Q: A glutamate on one helix of the target, a DUF3883 domain-containing protein from Bacillota, is surrounded by residues from a nanobody binder.

The target sequence is: MNDLLQDYIEELKKIDTIEKYETFIPKLNEMLQQEAYSAEIIQEVRCREAYLTNRFSKESATHNMLKAKEKLIFYLNSILRESDECLLQKTQFYIEKYLNNFYSFLEELREVSPHKRASLKAENLQEIRIENEYDLQHLLFAALKPLCLDARKEVTEDSGIGAIRSDIKIPSANTIIEAKCTRKTMNLKRLTEEIEADIVHYDADYIFFYIYDREKIIKDKYTFEICFNRKFDGKVVKVVILQPVNM

The starting binder is: EVQLVESGGGVVQPGRSLRLSCAASGFTFDDYYMHWVRQAPGKGLEWIGNIMLSGGADYNPSLKSLVTISRDDSTNTLYLQMNSLRAEDTAIYYCARAQYEPLPGFGKLDGLAYWGKGTLVTVSS

Modelled complex:
């Protein structure tokens, strides 16, 4: 959609005659309809494509057409900029919604019994557990894949502090999702230091931390969230905290 | 009691550098995010930056090229290095501590519960 509009804008820029312009404009309007642009956008394009013809001077009509062309290009570029920002915001919204709802997926998978005639058996599904960051990353990545097909996962052990980095990269959104599972030997200071190290390390515009806090070291989720849900050195950071019941 | 004492202010010529210090006592220094904030005459508070528990710093983008924040946990001291000073850098400079260990403050200025009395820096030829 945005790539196609960009191609049309580039062709429009090259148009320097009334004949080319009048041939092109119906193609532009047909493309906008085929790509399901809103009626409002189609109307705004129609308002801007028009120009005053002058029966007494072809040079004056060409000048009027070129002015209309420039206004049309400006409007089409504004659609492109708004569509890119809207798409990126939608992607971030869906990633956050996915992370917030991820545990509901696990609960349905593990705790709701399959149909008695199903080949999937409850005892086998209940063996799916999150005991560490490797388990968490695997399940997060697998369930994310239908939403973000370009997602890829990595596991890196940092020799400096001994921390394990378990990230999921979504290159199309310049986004990283870091999985963290709290351990019995971890306190809140250690968790903060691991988050700090990851924020410094990752080269991305958006960093999500999915924190599977089985040890319940985060006593005040609200305070933790408002402290970390902010920008750090131009990187947008968000934390998602799950404290499972009966863990 | 929590105490934060800034020092190193004074009159300095434009183009010069200056290093401010903040001596901290009454709390476990290495458990807290520490911040620098300034207030120019007749103006509001301007957040300069903070320093993380691990020593990384986060800066106001408009000041990032001009300042460096560091901490020495062995002496409970926070530092602000300022370079290429200009007249508009004339301000009272405050050291501040986040409200909750081991967490950042809320936003840039929110959640800074304890402040020093400040040290005046005057940039004048």
């Amino acid at each position: 959609m945005n790539d196609l509009l960009q191609d049309y804008i580039e062709e429009l820029k090259k148009i320097d005659t009334i004949e080319k312009y009048e041939t092109f404009i119906p193609k532009l309007n047909e493309m906008l309809q085929q790509e399901a642009y809103s009626a409002e956008i189609i109307q705004e394009v129609r308002c801007r494509e028009a120009y005053l013809t002058n029966r007494f001077s072809k040079e004056s009509a060409t000048h009027n057409m070129l002015k209309a062309k420039e206004k049309l290009i400006f409007y089409l570029n504004s659609i492109l900029r708004e569509s890119d920002e809207c798409l990126l915001q939608k992607t971030q919204f869906y990633i956050e919604k996915y992370l917030n709802n991820f545990y509901s997926f696990l609960e349905e998978l593990r705790e709701v019994s399959p149909h008695k005639r199903a080949s999937l058996k409850a005892e086998n599904l209940q063996e799916i557990r999150i005991e560490n960051e490797y388990d968490l990353q695997h399940l997060l990545f697998a369930a994310l894949k239908p939403l973000c097909l370009d997602a890829r996962k990595e596991v890196t052990e940092d020799s400096g502090i001994g921390a394990i980095r378990s990230d999921i990269k979504i290159p199309s959104a310049n986004t990283i999702i870091e999985a963290k599972c709290t351990r019995k030997t971890m306190n809140l200071k250690r968790l903060t230091e691991e988050i700090e190290a990851d924020i410094v390390h990752y080269d991305a515009d958006y960093i999500f931390f999915y924190i599977y806090d089985r040890e319940k070291i985060i006593k005040d989720k609200y305070t933790f969230e408002i402290c970390f849900n902010r920008k750090f050195d131009g990187k947008v950071v968000k934390v998602v905290i799950l404290q499972p019941v009966n863990m | 009691e929590v105490q934060l004492v800034e020092s190193g202010g004074g009159v300095v010529q434009p183009g010069r550098s200056l290093r401010l210090s903040c001596a901290a006592s009454g709390f476990t220094f290495d458990d807290y995010y520490m911040h620098w904030v300034r207030q120019a005459p007749g103006k509001g508070l301007e957040w300069i930056g903070n320093i993380m528990l691990s020593g990384g710093a986060d800066y106001n983008p408009s000041l990032k090229s001009l300042v460096t924040i560091s901490r020495d946990d062995s002496t409970n001291t926070l530092y602000l290095q300022m370079n290429s000073l200009r007249a508009e850098d004339t301000a009272i400079y405050y050291c501040a501590r986040a409200q909750y260990e081991p967490l950042p403050g809320f936003g840039k200025l929110d959640g800074l519960a304890y402040w020093g009395k400040g040290t005046l820096v005057t940039v004048s030829s």

How do they fit together?

A: All the structures and binding outcomes here are computed predictions, not laboratory measurements. With each chain numbered sequentially, that glutamate is E196, and binder Y33 in CDR1 and M52, L53 and S54 in CDR2 gather around it. CDR3 covers a largely hydrophobic patch that includes target L188, F224, C227 and F228. Salt bridges join binder D30 and D31 to target K189, binder D58 to target R230, and binder K64 to target D233.

Q: Does F to P at position 106 undermine what the starting binder does well?

A: No, it is predicted to build on it, and this candidate becomes the current lead. In CDR3, F106 rests against target I226 and C227, while proline keeps only I226. The contacts don't explain the gain, though proline may usefully stiffen the loop.

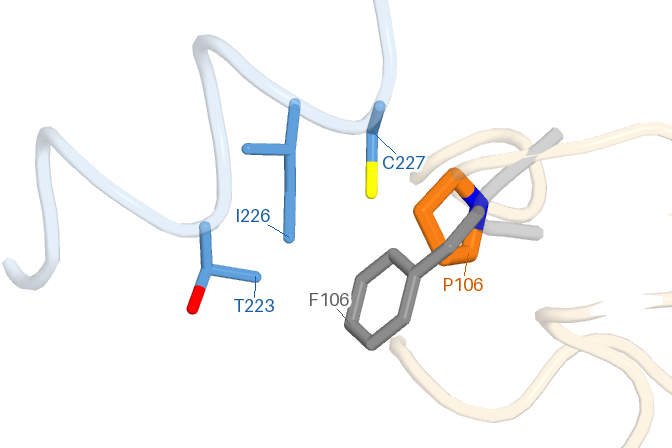
F to P at position 106, with the old side chain gray, the new one orange, and target T223, I226 and C227 blue. These views use one predicted model apiece and draw its polar contacts as dashes; the text follows the consensus of the predictions, so the two can differ.

Q: What happens to binding with G to Y at position 105?

A: It probably deteriorates sharply. The backbone of this CDR3 glycine hydrogen-bonds to target R230, whereas the tyrosine candidate cannot be placed reliably. A large ring may not fit this part of the loop.

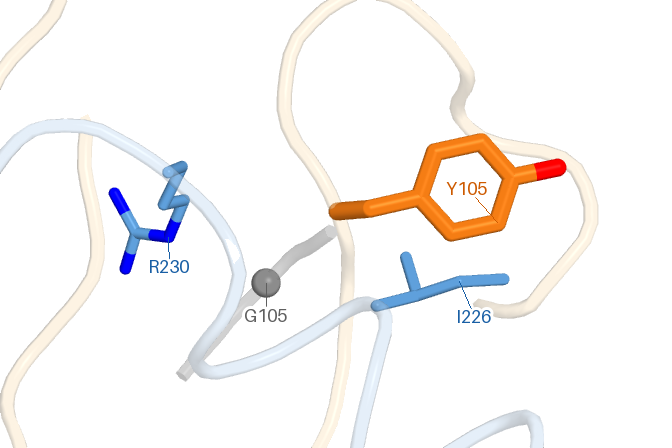
G to Y at position 105, with target I226 and R230.

Q: Would you expect L to W at position 53 to help engage the target?

A: No, it should greatly hinder engagement. Binder L53 lies against target T192 and E196, and its backbone hydrogen-bonds to E196. With tryptophan no convincing complex emerges, perhaps because it is too bulky to sit against the helix.

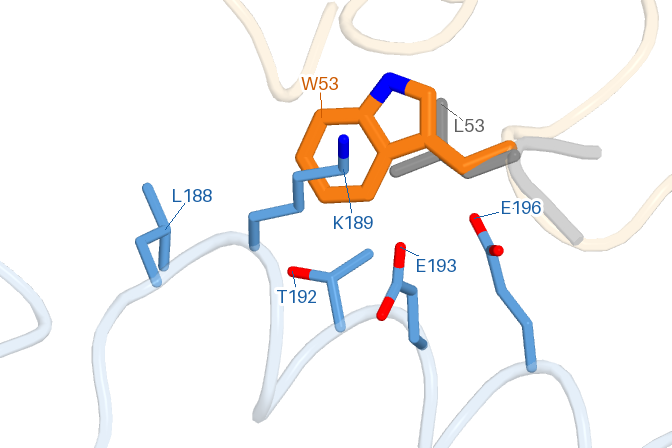
L to W at position 53, with target L188, K189, T192, E193 and E196.

Q: Would Y to R at position 33, together with E to L at position 101, loosen the binder's hold?

A: Yes, the modelled hold loosens greatly, and the binder's placement becomes uncertain. Binder Y33 packs against and hydrogen-bonds to target E196, while E101 in CDR3 only grazes target L188. Losing the tyrosine is a plausible cause, but the edits can't be separated.

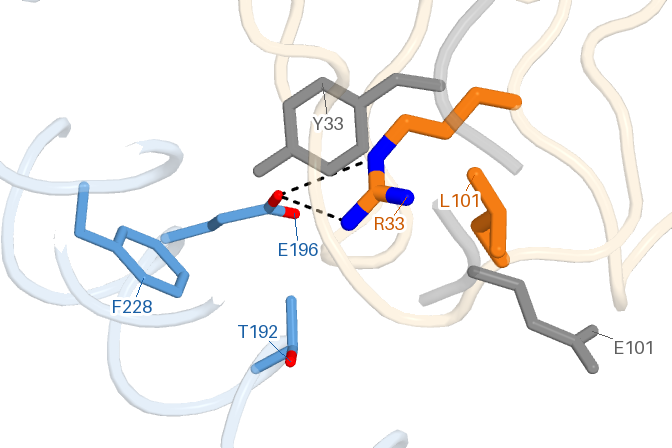
Y to R at position 33 and E to L at position 101, with target T192, E196 and F228.

Q: Is binding impaired by L to D at position 103?

A: Yes, predicted binding is severely impaired. L103 in CDR3 nestles against target F224, C227 and F228, and aspartate leaves no dependable pose. Burying a charge among those hydrophobic side chains is likely to be costly.

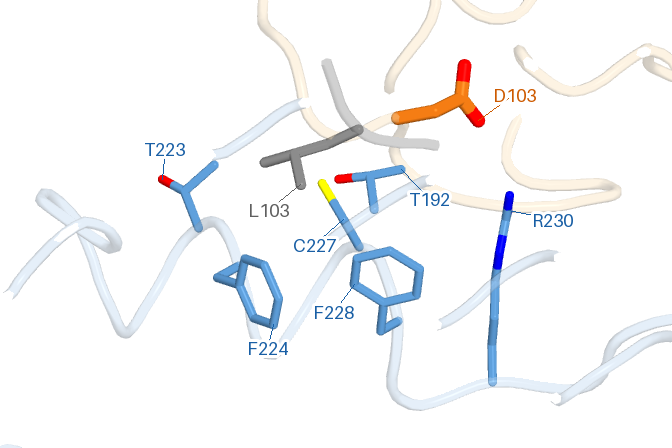
L to D at position 103, laid onto the earlier pose, with target T192, T223, F224, C227, F228 and R230.

Q: Does S to Y at position 54 undermine the current lead?

A: Yes, it is predicted to undermine it badly. Binder S54 hydrogen-bonds to target E196 through both backbone and side chain, while the tyrosine candidate finds no clear placement. The long, rigid ring probably can't put its hydroxyl where serine does.

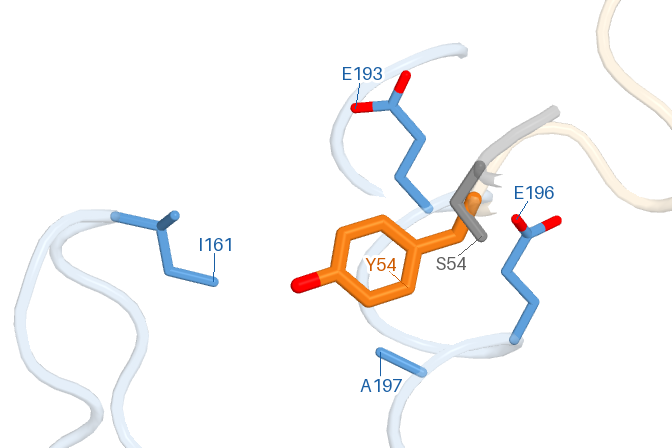
S to Y at position 54, with target I161, E193, E196 and A197.

Q: What happens when the binder carries P to H at position 102?

A: Binding probably improves, and H102 joins P106 in the current lead. Like proline, this CDR3 histidine touches target L188 and K189 and makes a backbone hydrogen bond to T192. Binder L103 now also reaches target L188, so replacing proline may let the loop settle more snugly.

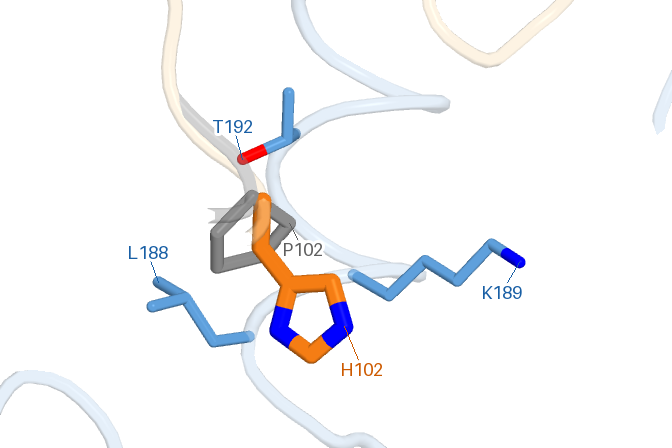
P to H at position 102, with target L188, K189 and T192.

Q: Would you expect E to W at position 101 to help?

A: No, it should hinder engagement severely. Glutamate and tryptophan both merely brush target L188, so the contacts don't explain the loss. An effect on the shape of CDR3 is one possibility.

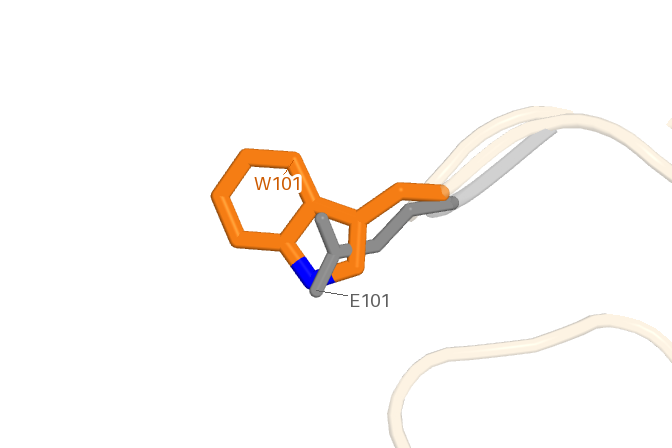
E to W at position 101, with no target residue close enough to be drawn.

Q: Would Y to E at position 33, with G to D at position 105, loosen the hold?

A: Yes, the predicted hold is far looser. Binder E33 gains a salt bridge to target R230, but puts a negative charge beside E196 in place of tyrosine's hydrogen bond and packing. Binder G105 by now only skims target C227 and R230, and aspartate skims just R230.

Elsewhere, binder M52 gains target F232, but binder L53, L103 and P106 lose their packing against target T192, F228 and I226, respectively. Charge repulsion may contribute, though either edit could be responsible.

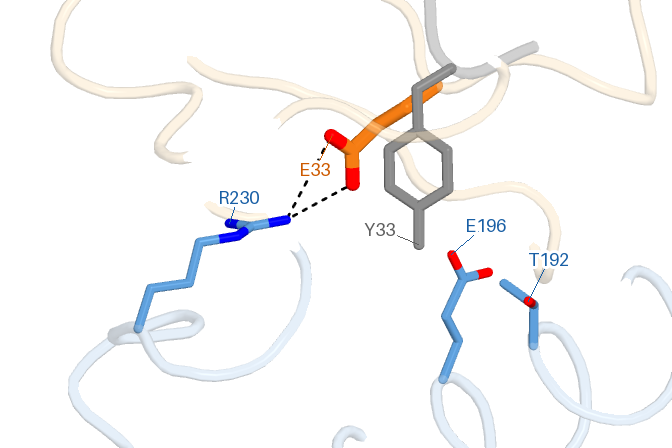
Y to E at position 33, with target T192, E196 and R230.

Q: Is binding impaired by H to D at position 102?

A: Yes, modelled binding is heavily impaired. The histidine's contacts with target L188, K189 and T192 vanish, aspartate finds no lasting partner, and the binder shifts. A carboxylate may be poorly suited to lying against L188, even with a lysine nearby.

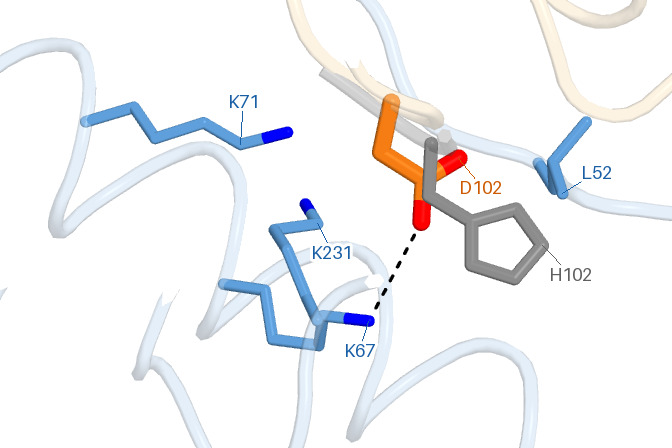
H to D at position 102, with the old binder laid onto the new pose beside target L52, K67, K71 and K231.

Q: Does G to A at position 105, with K to P at position 108, undermine the current lead?

A: No, the pair is predicted to build on it, and both CDR3 edits carry forward. Where glycine only skims target C227 and R230, alanine makes a backbone hydrogen bond to R230, and binder P106 now reaches target C227. Neither residue at position 108 keeps contact with the target. Both edits could steady the loop, so neither gets sole credit.

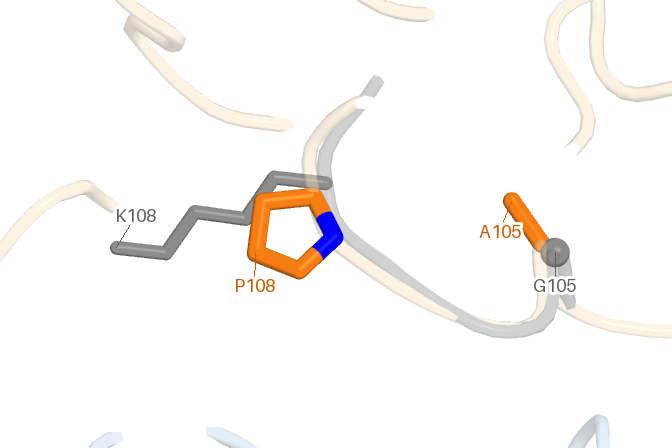
G to A at position 105 and K to P at position 108, with no target residue close enough to be drawn.

Q: What happens to binding with D to T at position 30?

A: It probably stays level, and the current lead keeps D30. Threonine at this CDR1 position loses the salt bridge to target K189 but retains the backbone hydrogen bond to it. Neighbouring binder D31 may supply enough negative charge.

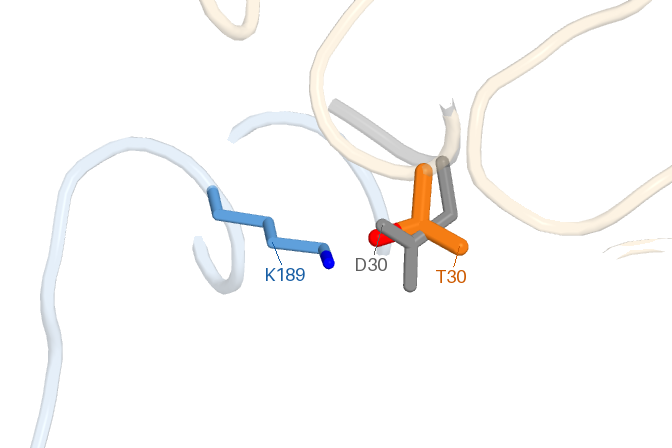
D to T at position 30, with target K189.

Q: Would you expect L to W at position 53, with P to V at position 106, to help?

A: No, the pair should hinder engagement greatly. Binder L53 sits against target T192 and E196, and binder P106 against target I226 and C227, but the edited candidate has no trustworthy pose. W53 is already predicted to be damaging alone, so this says little about valine.

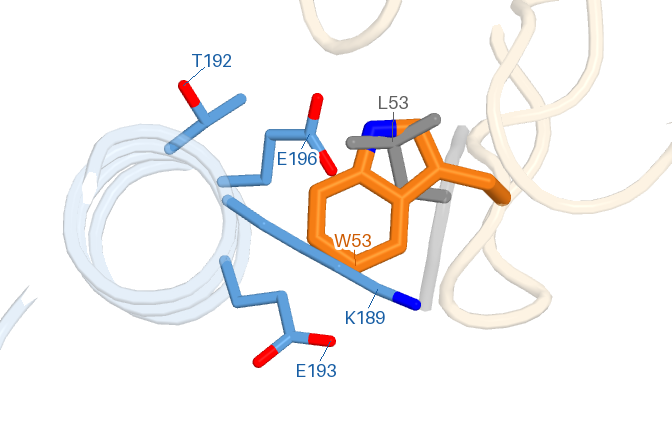
L to W at position 53, with target K189, T192, E193 and E196.

Q: Would H to S at position 102 loosen the hold?

A: No, the expected hold is about the same, and H102 stays. Serine preserves the packing against target L188 and K189 and the backbone hydrogen bond to T192. That suggests the earlier gain doesn't depend on histidine's ring.

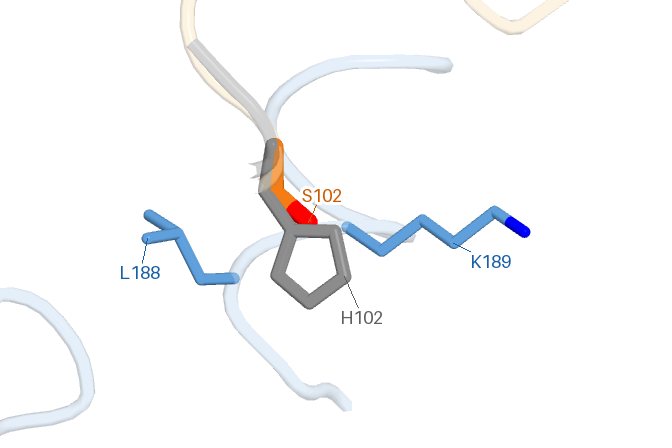
H to S at position 102, with target L188 and K189.

Q: Is binding impaired by L to Y at position 103?

A: Yes, predicted binding is impaired. Tyrosine keeps leucine's contacts with target L188, F224 and C227, but trades F228 for T223. Its larger ring and polar tip may fit this hydrophobic patch less well.

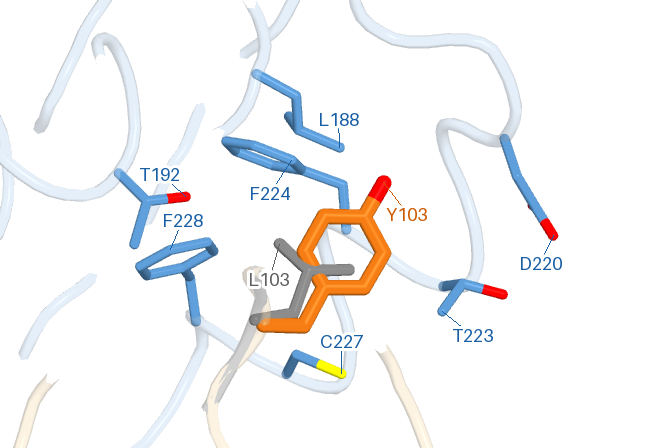
L to Y at position 103, with target L188, T192, D220, T223, F224, C227 and F228.

Q: Does S to I at position 54 undermine the current lead?

A: No, it is predicted to keep pace, and S54 stays. Isoleucine loses the side-chain hydrogen bond to target E196, keeps the backbone one, and packs against E193, E196 and A197. Binder L53 also gains target E193. The added packing may offset the lost bond.

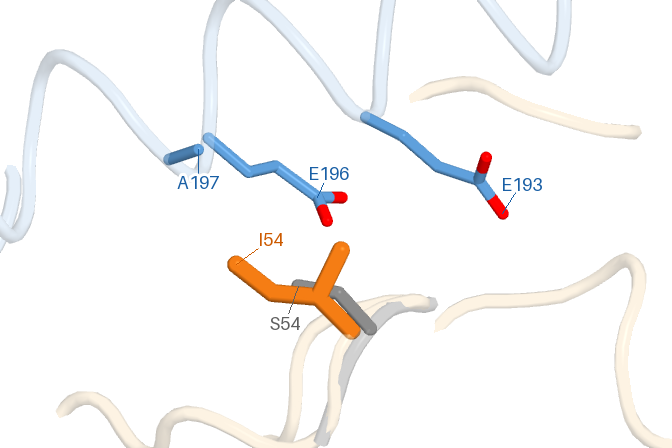
S to I at position 54, with target E193, E196 and A197.

Q: Which candidate is best overall?

A: The one combining P to H at position 102, G to A at position 105, F to P at position 106 and K to P at position 108. It is predicted to bind far better than the start, with a confidently modelled interface.

Its sequence is: EVQLVESGGGVVQPGRSLRLSCAASGFTFDDYYMHWVRQAPGKGLEWIGNIMLSGGADYNPSLKSLVTISRDDSTNTLYLQMNSLRAEDTAIYYCARAQYEHLPAPGPLDGLAYWGKGTLVTVSS

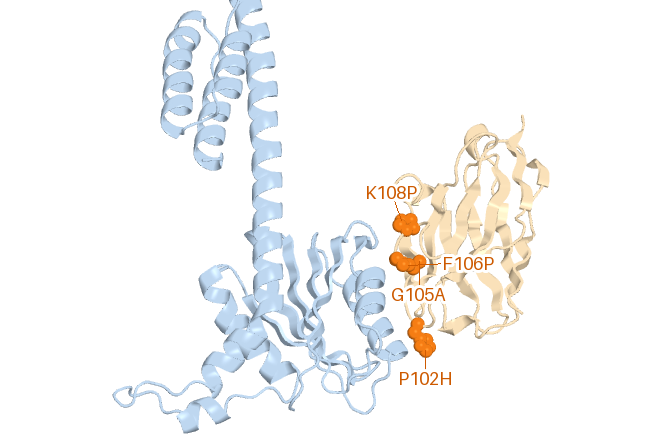
The whole final complex, with the target pale blue, the binder pale orange, and side chains that differ from the start as orange spheres.

Q: What does this target want from a binder?

A: Around target E196, the predictions favor binder Y33 for packing and hydrogen bonding, leucine at 53, and serine or isoleucine at 54. On the hydrophobic patch, they favor binder L103 beside P104, with histidine or serine at 102 and proline at 106. A small A105, bonding through its backbone to target R230, is favored together with P108. Binder D31, D58 and K64 supply salt bridges whose value is untested, while the one from D30 seems dispensable.

The predictions argue against tryptophan at binder positions 53 or 101, tyrosine at 54, 103 or 105, and aspartate at 102 or 103. Charged replacements for Y33 also look risky, though they appear only alongside other edits.